# An antibody Fv against a Desulfurobacteriaceae thioredoxin

The target is a thioredoxin from Desulfurobacteriaceae, a member of a family of small proteins known for thiol-disulfide exchange. The site comprises a strand, the loop after it, the following helix and part of a neighboring helix.

Target sequence: MEVKLILFSSKECSRCLALKSKLKELALEFGALFEEVDIDENRELAAERMVFSAPVVVLEVDGRESARWAGIFPLFPIESLLRRISS

Starting Fv: VH: EVQLQQSGPDLVKPGASVKISCKTSGYTFTDRIMHWVKQSHGKSLEWIGGIDPEDGETSYNQKFKDKATMTVDKSSSTGYMELRSLTSEDSAVYYCTRLENSYDRYAAFDYWGQGTLVTVSS VL: DIQMTQTTSSLSASLGDRVTITCSASQGIYDNVNWYQQKPDGTVKLLIYYTSRLQSGVPSRFSGSGSGTDYSLTISNLEPEDIATYYCQQVFQPPYTFGGGTKLEIK

The predicted pose of the binder on its target:
């Protein structure tokens, strides 16, 4: 079972650096993969995933999206899902 | 003591706008996301959106994105929500509240303003 | 959007009773449930967060439990100041949604 956190970021996203740091820590804690996608450098992929602004966090299980969070959101709900998946 | 003090009730005409204030004290204004919640008479609570006081970034419930505009004034530790193009369906009590926004903290609306009654007269 | 349903809209109980208010979600929310008390004068207070965590200053007669889609708030030893409307809320994903409320009355 492969669990992945994807952060869709941009250079205009002031909160993305802090978010990236915390998401990497969270991914490591729960044995998940972490990937960052700059939406300005990957416009076709962002559009295919329906990501129109940063930040967006997508949690995938075996390549399928299980949840996403966009804009302003606390991280604890993401941790709660990761904890459930890894138990 | 954390307090969120809202502006007083408003009676307004259809088609007009209203701007509600939420003045905070007892904590560092930029440490929490300010959120707004609507309660129509005799009905449940609806989340309108949140605003980060640090940079003014907003996140809206899609239902309210064409109705509400949230702003902040860091110098006065005050948030604002403007409601435009008012109709009778906008008559409600509006609350400001705050969400714990530390990345390692539980998500909870832990302190609430007293509410602001908006009445849209016909 | 995640719906939160409180099927009991009004509930009467006697002082000293044990009261349970239930709430169900339209999908799993991984314990991201908060409970709020709204007094008749409109003031709103957080009681319980993350299913079962008691907010500071809230009496220990309040407790929360549940998992998956089904959650509950329990008031043991009901007191007069507990006359209020109680709301559950999911905070798993925006839009953050509330249950319809359960109005508690003392008979």
């Amino acid at each position: 079972m492969e669990v992945k956190l994807i952060l869709f970021s941009s250079k205009e996203c002031s909160r993305c650096l802090a978010l990236k740091s915390k998401l990497k820590e969270l991914a490591l804690e729960f044995g998940a993969l972490f990937e960052e996608v700059d939406i300005d450098e990957n416009r076709e992929l962002a559009a295919e995933r329906m990501v129109f602004s940063a930040p967006v966090v997508v949690l995938e299980v075996d390549g399928r999206e299980s949840a996403r969070w966009a804009g302003i959101f606390p991280l604890f709900p993401i941790e709660s899902l990761l904890r459930r998946i890894s138990s | 003591e954390v307090q969120l003090q809202q502006s007083g009730p408003d009676l307004v005409k259809p088609g007009a706008s209203v701007k509600i204030s939420c003045k905070t004290s007892g904590y560092t204004f930029t440490d929490r996301i300010m959120h707004w919640v609507k309660q129509s008479h005799g009905k449940s609570l609806e989340w309108i959106g949140g605003i980060d006081p640090e940079d003014g970034e907003t996140s809206y419930n899609q239902k309210f994105k064409d109705k509400a505009t949230m702003t902040v004034d860091k110098s006065s530790s005050t948030g604002y929500m403007e409601l435009r193009s008012l109709t009778s369906e906008d008559s409600a009590v509006y609350y400001c509240t705050r969400l714990e926004n530390s990345y390692d903290r539980y998500a909870a609306f832990d302190y609430w303003g007293q509410g602001t009654l908006v009445t849209v007269s016909s | 959007d995640i719906q939160m349903t409180q099927t009991t809209s009004s509930l009467s109980a006697s002082l000293g009773d044990r009261v349970t208010i239930t709430c169900s979600a339209s999908q799993g929310i991984y314990d991201n449930v908060n409970w709020y008390q709204q007094k008749p004068d409109g003031t709103v207070k957080l009681l319980i967060y993350y299913t079962s965590r008691l907010q500071s200053g809230v009496p220990s007669r309040f407790s929360g439990s549940g998992s998956g889609t089904d959650y509950s708030l329990t008031i043991s030893n009901l007191e007069p100041e507990d006359i209020a409307t109680y709301y559950c809320q999911q905070v798993f994903q925006p839009p953050y949604t509330f249950g319809g409320g359960t109005k508690l009355e003392i008979k």

Numbering runs sequentially along each chain, without an antibody numbering scheme. Binder residues are marked VH or VL, and unmarked residues belong to the target. Every structure and outcome here is computed, and none rests on measurement. Each variant is compared with the parent sequence, the best design up to that point.

## The VL loops and CDR-H3

In variant VL N32I/Q93W, predicted affinity falls far below that of the parent sequence. VL N32, in CDR-L1, lies against P77 and hydrogen bonds to S80, while VL Q93, in CDR-L3, rests on W69 and hydrogen bonds to the R68 backbone. Isoleucine cannot make such a side-chain bond, and tryptophan is much bulkier than glutamine. The variant has no reliable docked structure, however, so neither explanation can be checked.

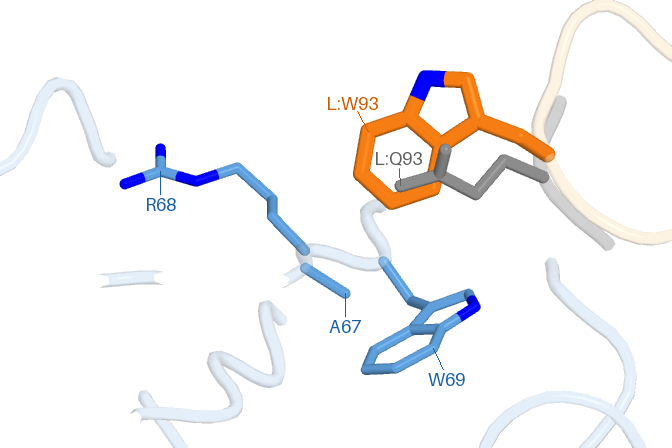
VL Q93W beside target A67, R68 and W69, with the old side chain in gray, the new one in orange and target residues in blue. Throughout, dashed lines are the polar contacts of just the one model drawn; the text counts only contacts that most of the models share.

Adding VH Y103D/R105K in CDR-H3 should make binding tighter. The tyrosine at VH 103 lies against K22 and L75; aspartate gives up L75 but keeps K22 and forms a salt bridge with it. VH 105 only grazes F76 as either arginine or lysine, and VL Q93 slips off W69. The new charge pair is the likeliest source of the gain, though it is not tested alone. Both substitutions enter the parent sequence.

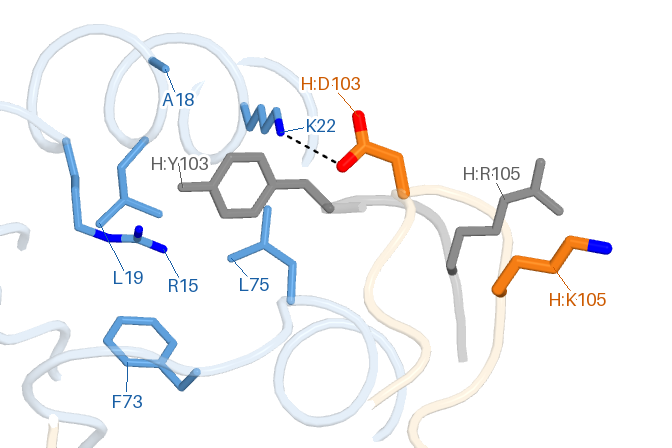
VH Y103D/R105K, with target residues including K22, F73 and L75.

The complex with the VH Y106M/VL P94L variant is predicted to be far weaker than the parent complex. VH Y106, in CDR-H3, sits against F76, and VL P94, in CDR-L3, just brushes W69 and I72. Methionine replaces a flat ring with a flexible chain, and leucine removes a backbone constraint while adding bulk. No dependable binding geometry emerges to show which matters.

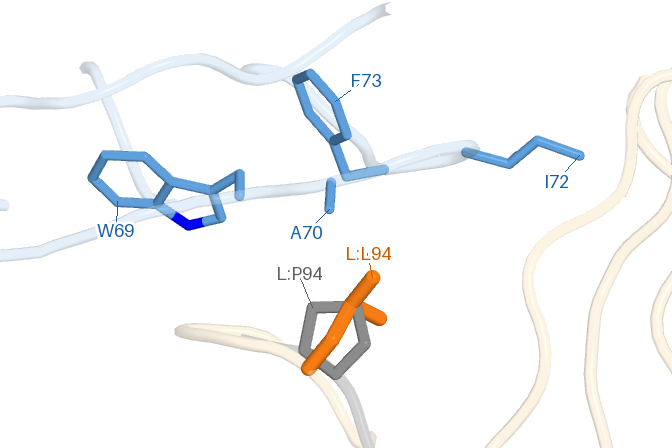
VL P94L near target W69, A70, I72 and F73.

## CDR-H2 and the surface around I72

VH S59W/VL D31E is expected to make the Fv bind much worse. VH S59, in CDR-H2, contacts I72, and tryptophan extends that contact to R15 and G71. In CDR-L1, glutamate preserves the salt bridge from VL D31 to R84. The contacts do not account for the drop, a reminder that covering more of the target need not help.

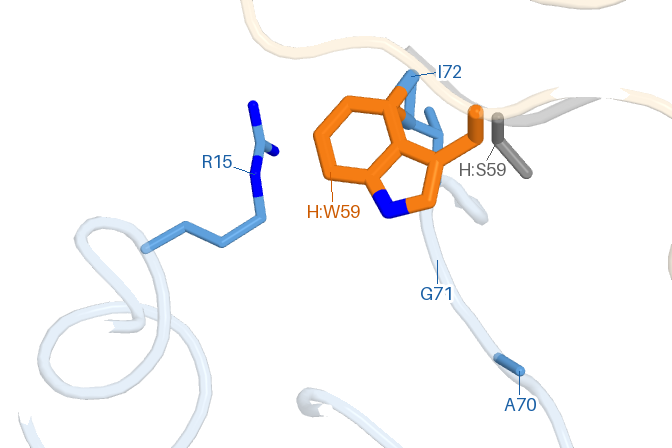
VH S59W among target R15, A70, G71 and I72.

For VH S59D/L99K, modelled affinity is far lower than the parent's. Aspartate at VH 59 still meets I72, but lysine at VH 99, in CDR-H3, largely loses the leucine's packing on P74. The salt bridge between VL D31 and R84 also disappears. Both substitutions put charge beside nonpolar target residues, where the cost of shedding water is probably not repaid.

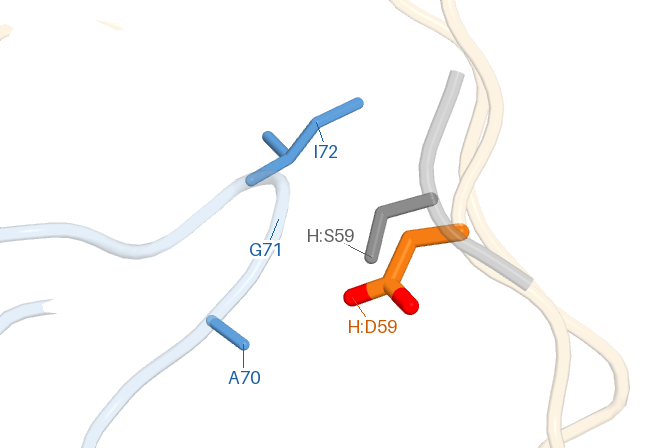
VH S59D beside target A70, G71 and I72.

## CDR-H3 and CDR-L1 along the target helix

Introducing VH Y106P alone should tighten binding. Proline sits against F76, as the tyrosine does, so this contact does not appear to need an aromatic partner. Elsewhere, VL Q93 regains W69 and loses its hydrogen bond to the R68 backbone. A compact side chain may fit more easily against F76, although the contacts do not establish the reason. The proline is carried forward.

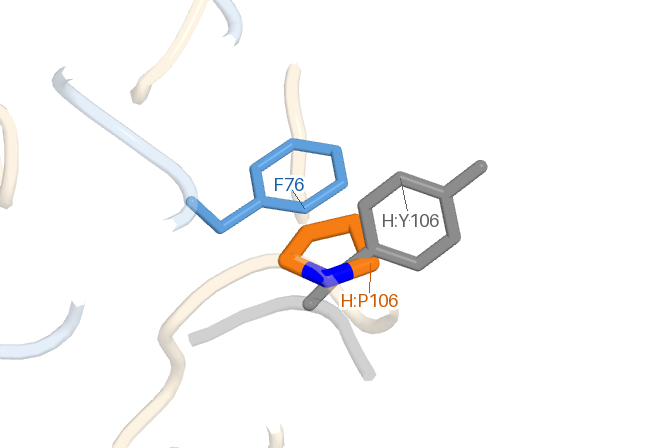
VH Y106P against target F76.

The VH D103R/VL Y30F variant is predicted to bind less tightly than its parent. Reversing the charge at VH 103 breaks the salt bridge to K22; the arginine pairs with E29 and E79 instead and lies along L75 and E79. In CDR-L1, phenylalanine at VL 30 keeps L81 and R84 but loses S80. The new salt bridges apparently do not make up for what is lost, though either substitution could be responsible.

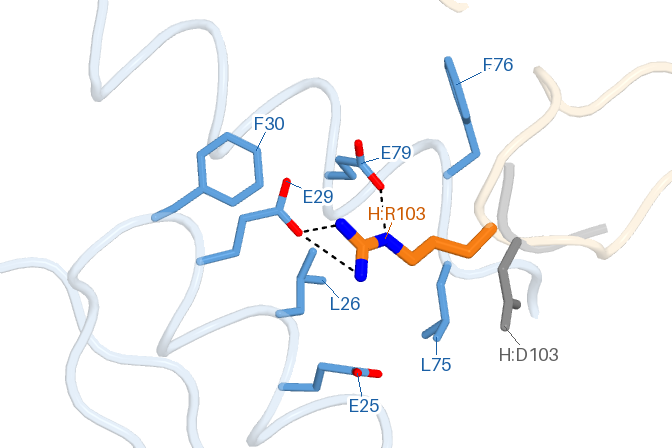
VH D103R, with target residues including E29, L75 and E79.

VH T58Q/A107R makes the Fv a much poorer binder in the model. VH 58, in CDR-H2, is marginal to I72 before and after. Arginine at VH 107, in CDR-H3, keeps the alanine's contact with P74, but VH L99 loses its own, and VL Q93 leaves W69. VH D103 gains packing and a backbone hydrogen bond at L75. I suspect that the long, charged arginine disturbs the nonpolar fit around P74.

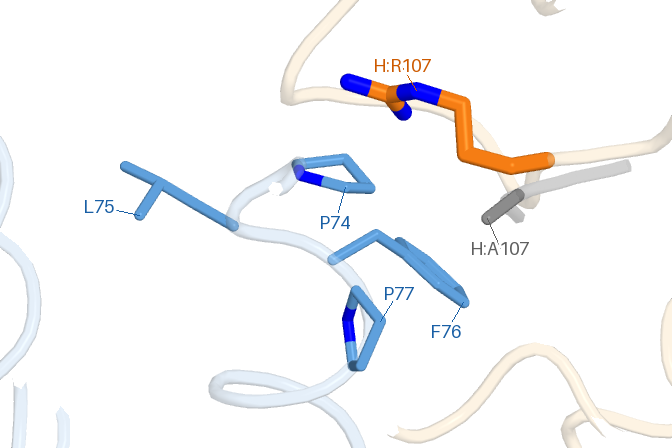
VH A107R beside target P74, L75, F76 and P77.

## The CDR3 loops and CDR-H2 at the strand and loop

With VH P106F/VL F92V, computed affinity drops far below the parent's. Phenylalanine at VH 106 still meets F76. VL F92, in CDR-L3, spans A67, W69, P77 and L81, bridging strand and helix, whereas valine keeps only L81 and the backbone hydrogen bond to W69. VL Y30 also loses S80, while VH A107 picks up P77. Losing the bridging ring is a plausible cause, but restoring an aromatic residue at VH 106 may cost something too.

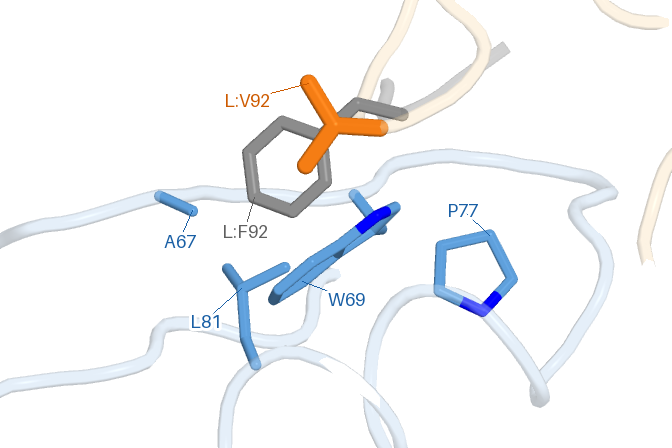
VL F92V among target A67, W69, P77 and L81.

Adding VL Q93N/Y96I in CDR-L3 should weaken binding. The shorter asparagine exchanges packing on W69 for a hydrogen bond to the R68 backbone. VL Y96 skims I72, F73 and P74, where isoleucine makes no consistent contact, and VL F92 loses A67. The net loss of packing may outweigh the hydrogen bond.

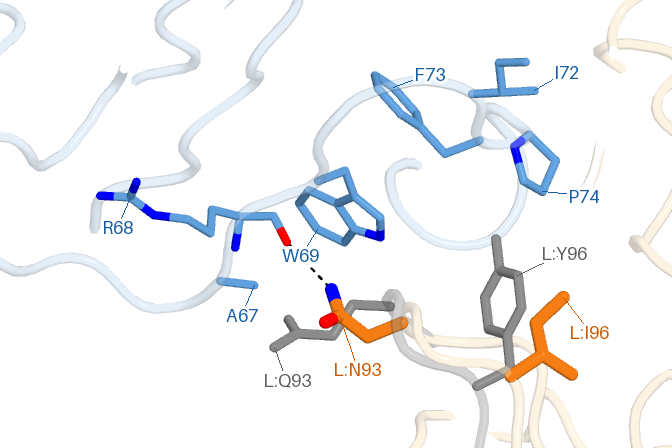
VL Q93N/Y96I along target A67, R68, W69, I72, F73 and P74.

The VH G50V variant is predicted to bind about as tightly as the parent sequence. Glycine at this CDR-H2 position hardly reaches I72. Valine packs against it, but VH S59 then loses its contact with the same residue. One contact seems simply to replace another, and the glycine stays.

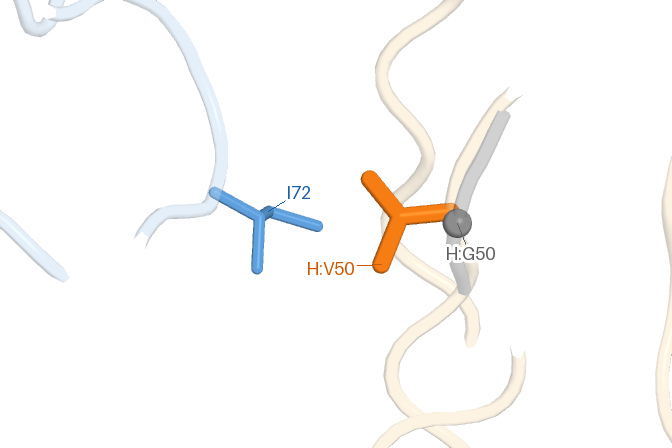
VH G50V next to target I72.

VH K105P/A107R is expected to leave the Fv binding far worse. Proline at VH 105 loses the lysine's faint contact with F76, and arginine at VH 107 only grazes P74. VL Q93 recovers its bond to the R68 backbone, but VH L99 again comes off P74. Both variants carrying VH A107R share that loss, which points toward the arginine, although each includes a second substitution.

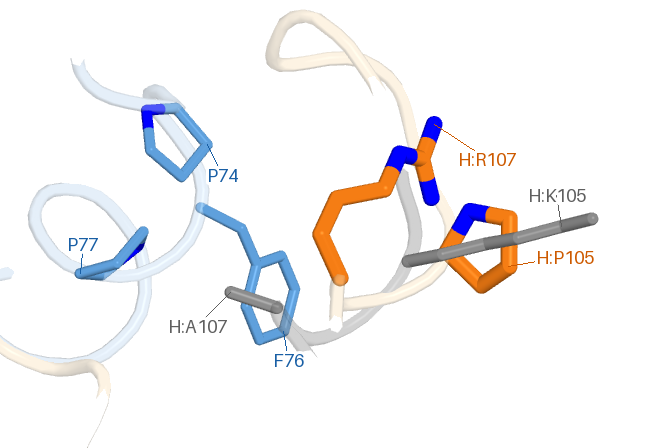
VH K105P/A107R near target P74, F76 and P77.

## Around the rim of the site

In variant VL Y30V/P94A, predicted affinity rises above the parent's. Valine at VL 30 reaches S80, L81 and R84, just as tyrosine does. Alanine at VL 94 gives up the proline's light touch on W69 and A70. Nearby, VL Q93 trades W69 for the hydrogen bond to the R68 backbone, and VL F92 loses P77. The contacts offer no clear reason for the gain, though the smaller residues may let the VL loops settle more comfortably. Both join the parent sequence.

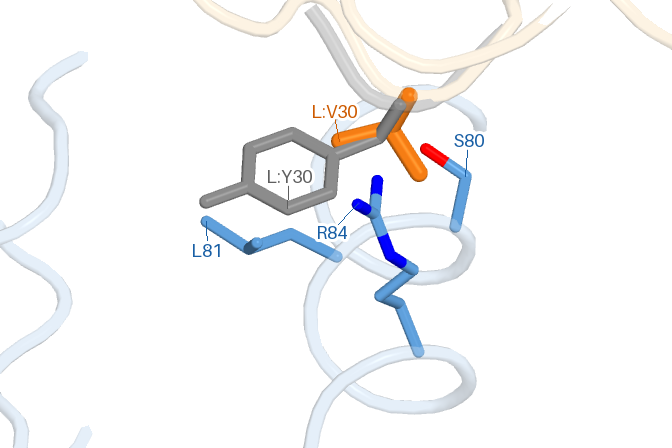
VL Y30V against target S80, L81 and R84.

Substituting VH P106A should make little difference to binding. Alanine keeps the contact with F76, while VH D103 loses its packing on K22. Since alanine does about as well as proline, the earlier gain over tyrosine probably owes more to small size than to proline's rigidity. The parent keeps proline.

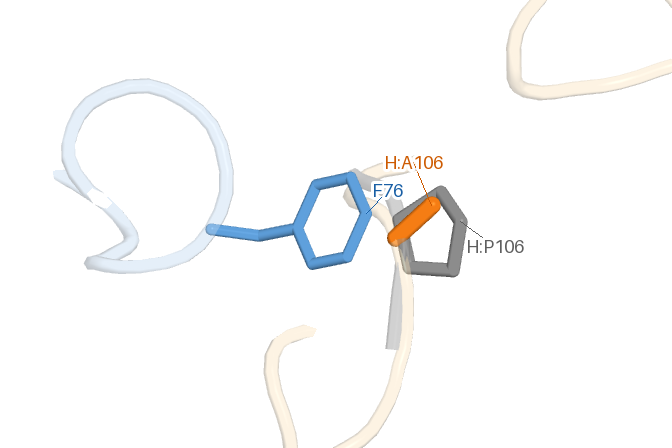
VH P106A against target F76.

The complex with VH D55N/P106V is modelled as far weaker than the parent complex. VH D55, in CDR-H2, forms a salt bridge with R15, whereas the neutral asparagine merely brushes S14. The salt bridge from VH D52 to R15 is lost as well. Valine at VH 106 still contacts F76, so the uncoupling of R15 is the more obvious explanation, though a cost from the branched valine cannot be excluded.

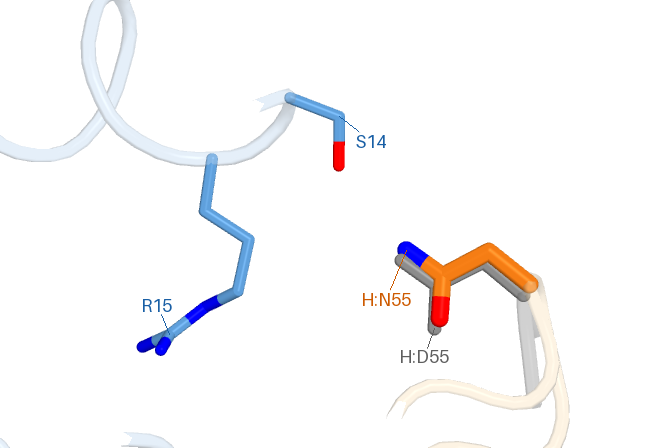
VH D55N near target S14 and R15.

VH N101W, in CDR-H3, is predicted to make the Fv bind worse. Asparagine only just reaches P74, while tryptophan lies across I72, F73 and P74. The added contacts do not explain the decline; the large ring may carry a cost in crowding or loop strain. The asparagine stays.

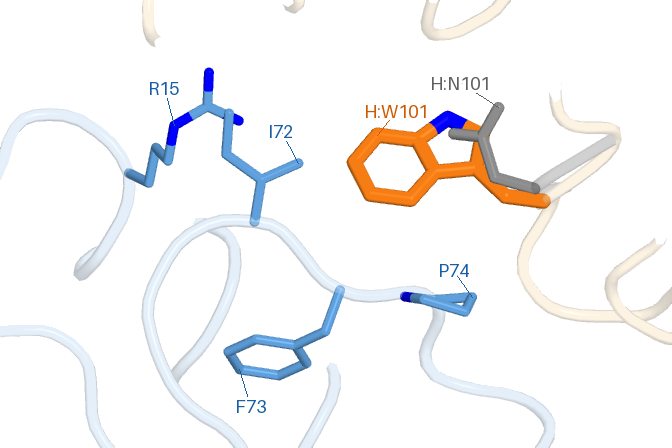
VH N101W beside target R15, I72, F73 and P74.

## The interface as a whole

The best design carries VH Y103D/R105K/Y106P and VL Y30V/P94A. It is predicted to bind far better than the starting Fv, with a confidently modelled interface.

Final Fv: VH: EVQLQQSGPDLVKPGASVKISCKTSGYTFTDRIMHWVKQSHGKSLEWIGGIDPEDGETSYNQKFKDKATMTVDKSSSTGYMELRSLTSEDSAVYYCTRLENSDDKPAAFDYWGQGTLVTVSS VL: DIQMTQTTSSLSASLGDRVTITCSASQGIVDNVNWYQQKPDGTVKLLIYYTSRLQSGVPSRFSGSGSGTDYSLTISNLEPEDIATYYCQQVFQAPYTFGGGTKLEIK

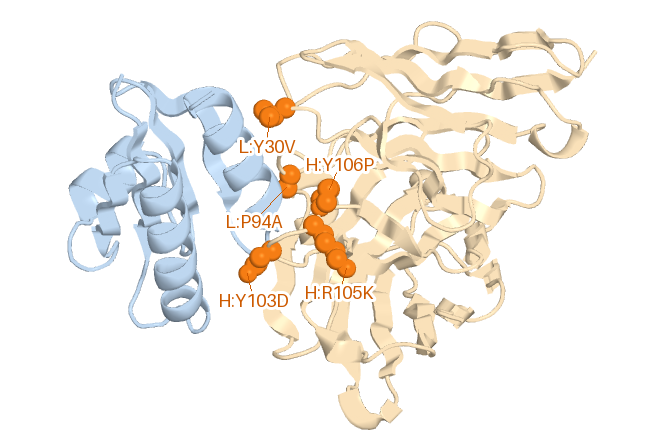
The whole final complex, with the target in pale blue, the binder in pale orange and side chains that differ from the start as orange spheres.

The predictions favor a close, mostly nonpolar fit at the center of the site. Target I72 is held by VH I33 and S59, and P74 by the uncharged, aliphatic VH L99 and A107. F76 lies against VL Y50 and VH 106, where proline or alanine suits it. The aromatic VL F92 spans A67, W69 and L81, while valine is enough at VL 30 to cover S80, L81 and R84.

Around that center, the models favor acidic partners for the basic residues: VH D52 and D55 for R15, and VH D103 for K22. They also retain the amides of VL N32 and Q93, which hydrogen bond to S80 and the R68 backbone.

The predictions argue against charge beside I72 and P74, removing the acids facing R15 and K22, and shrinking VL F92, though these lessons come from paired substitutions. They also discourage adding bulk just to gain contact, since every variant that introduces tryptophan is predicted to bind less well, while all the substitutions carried forward make a side chain smaller.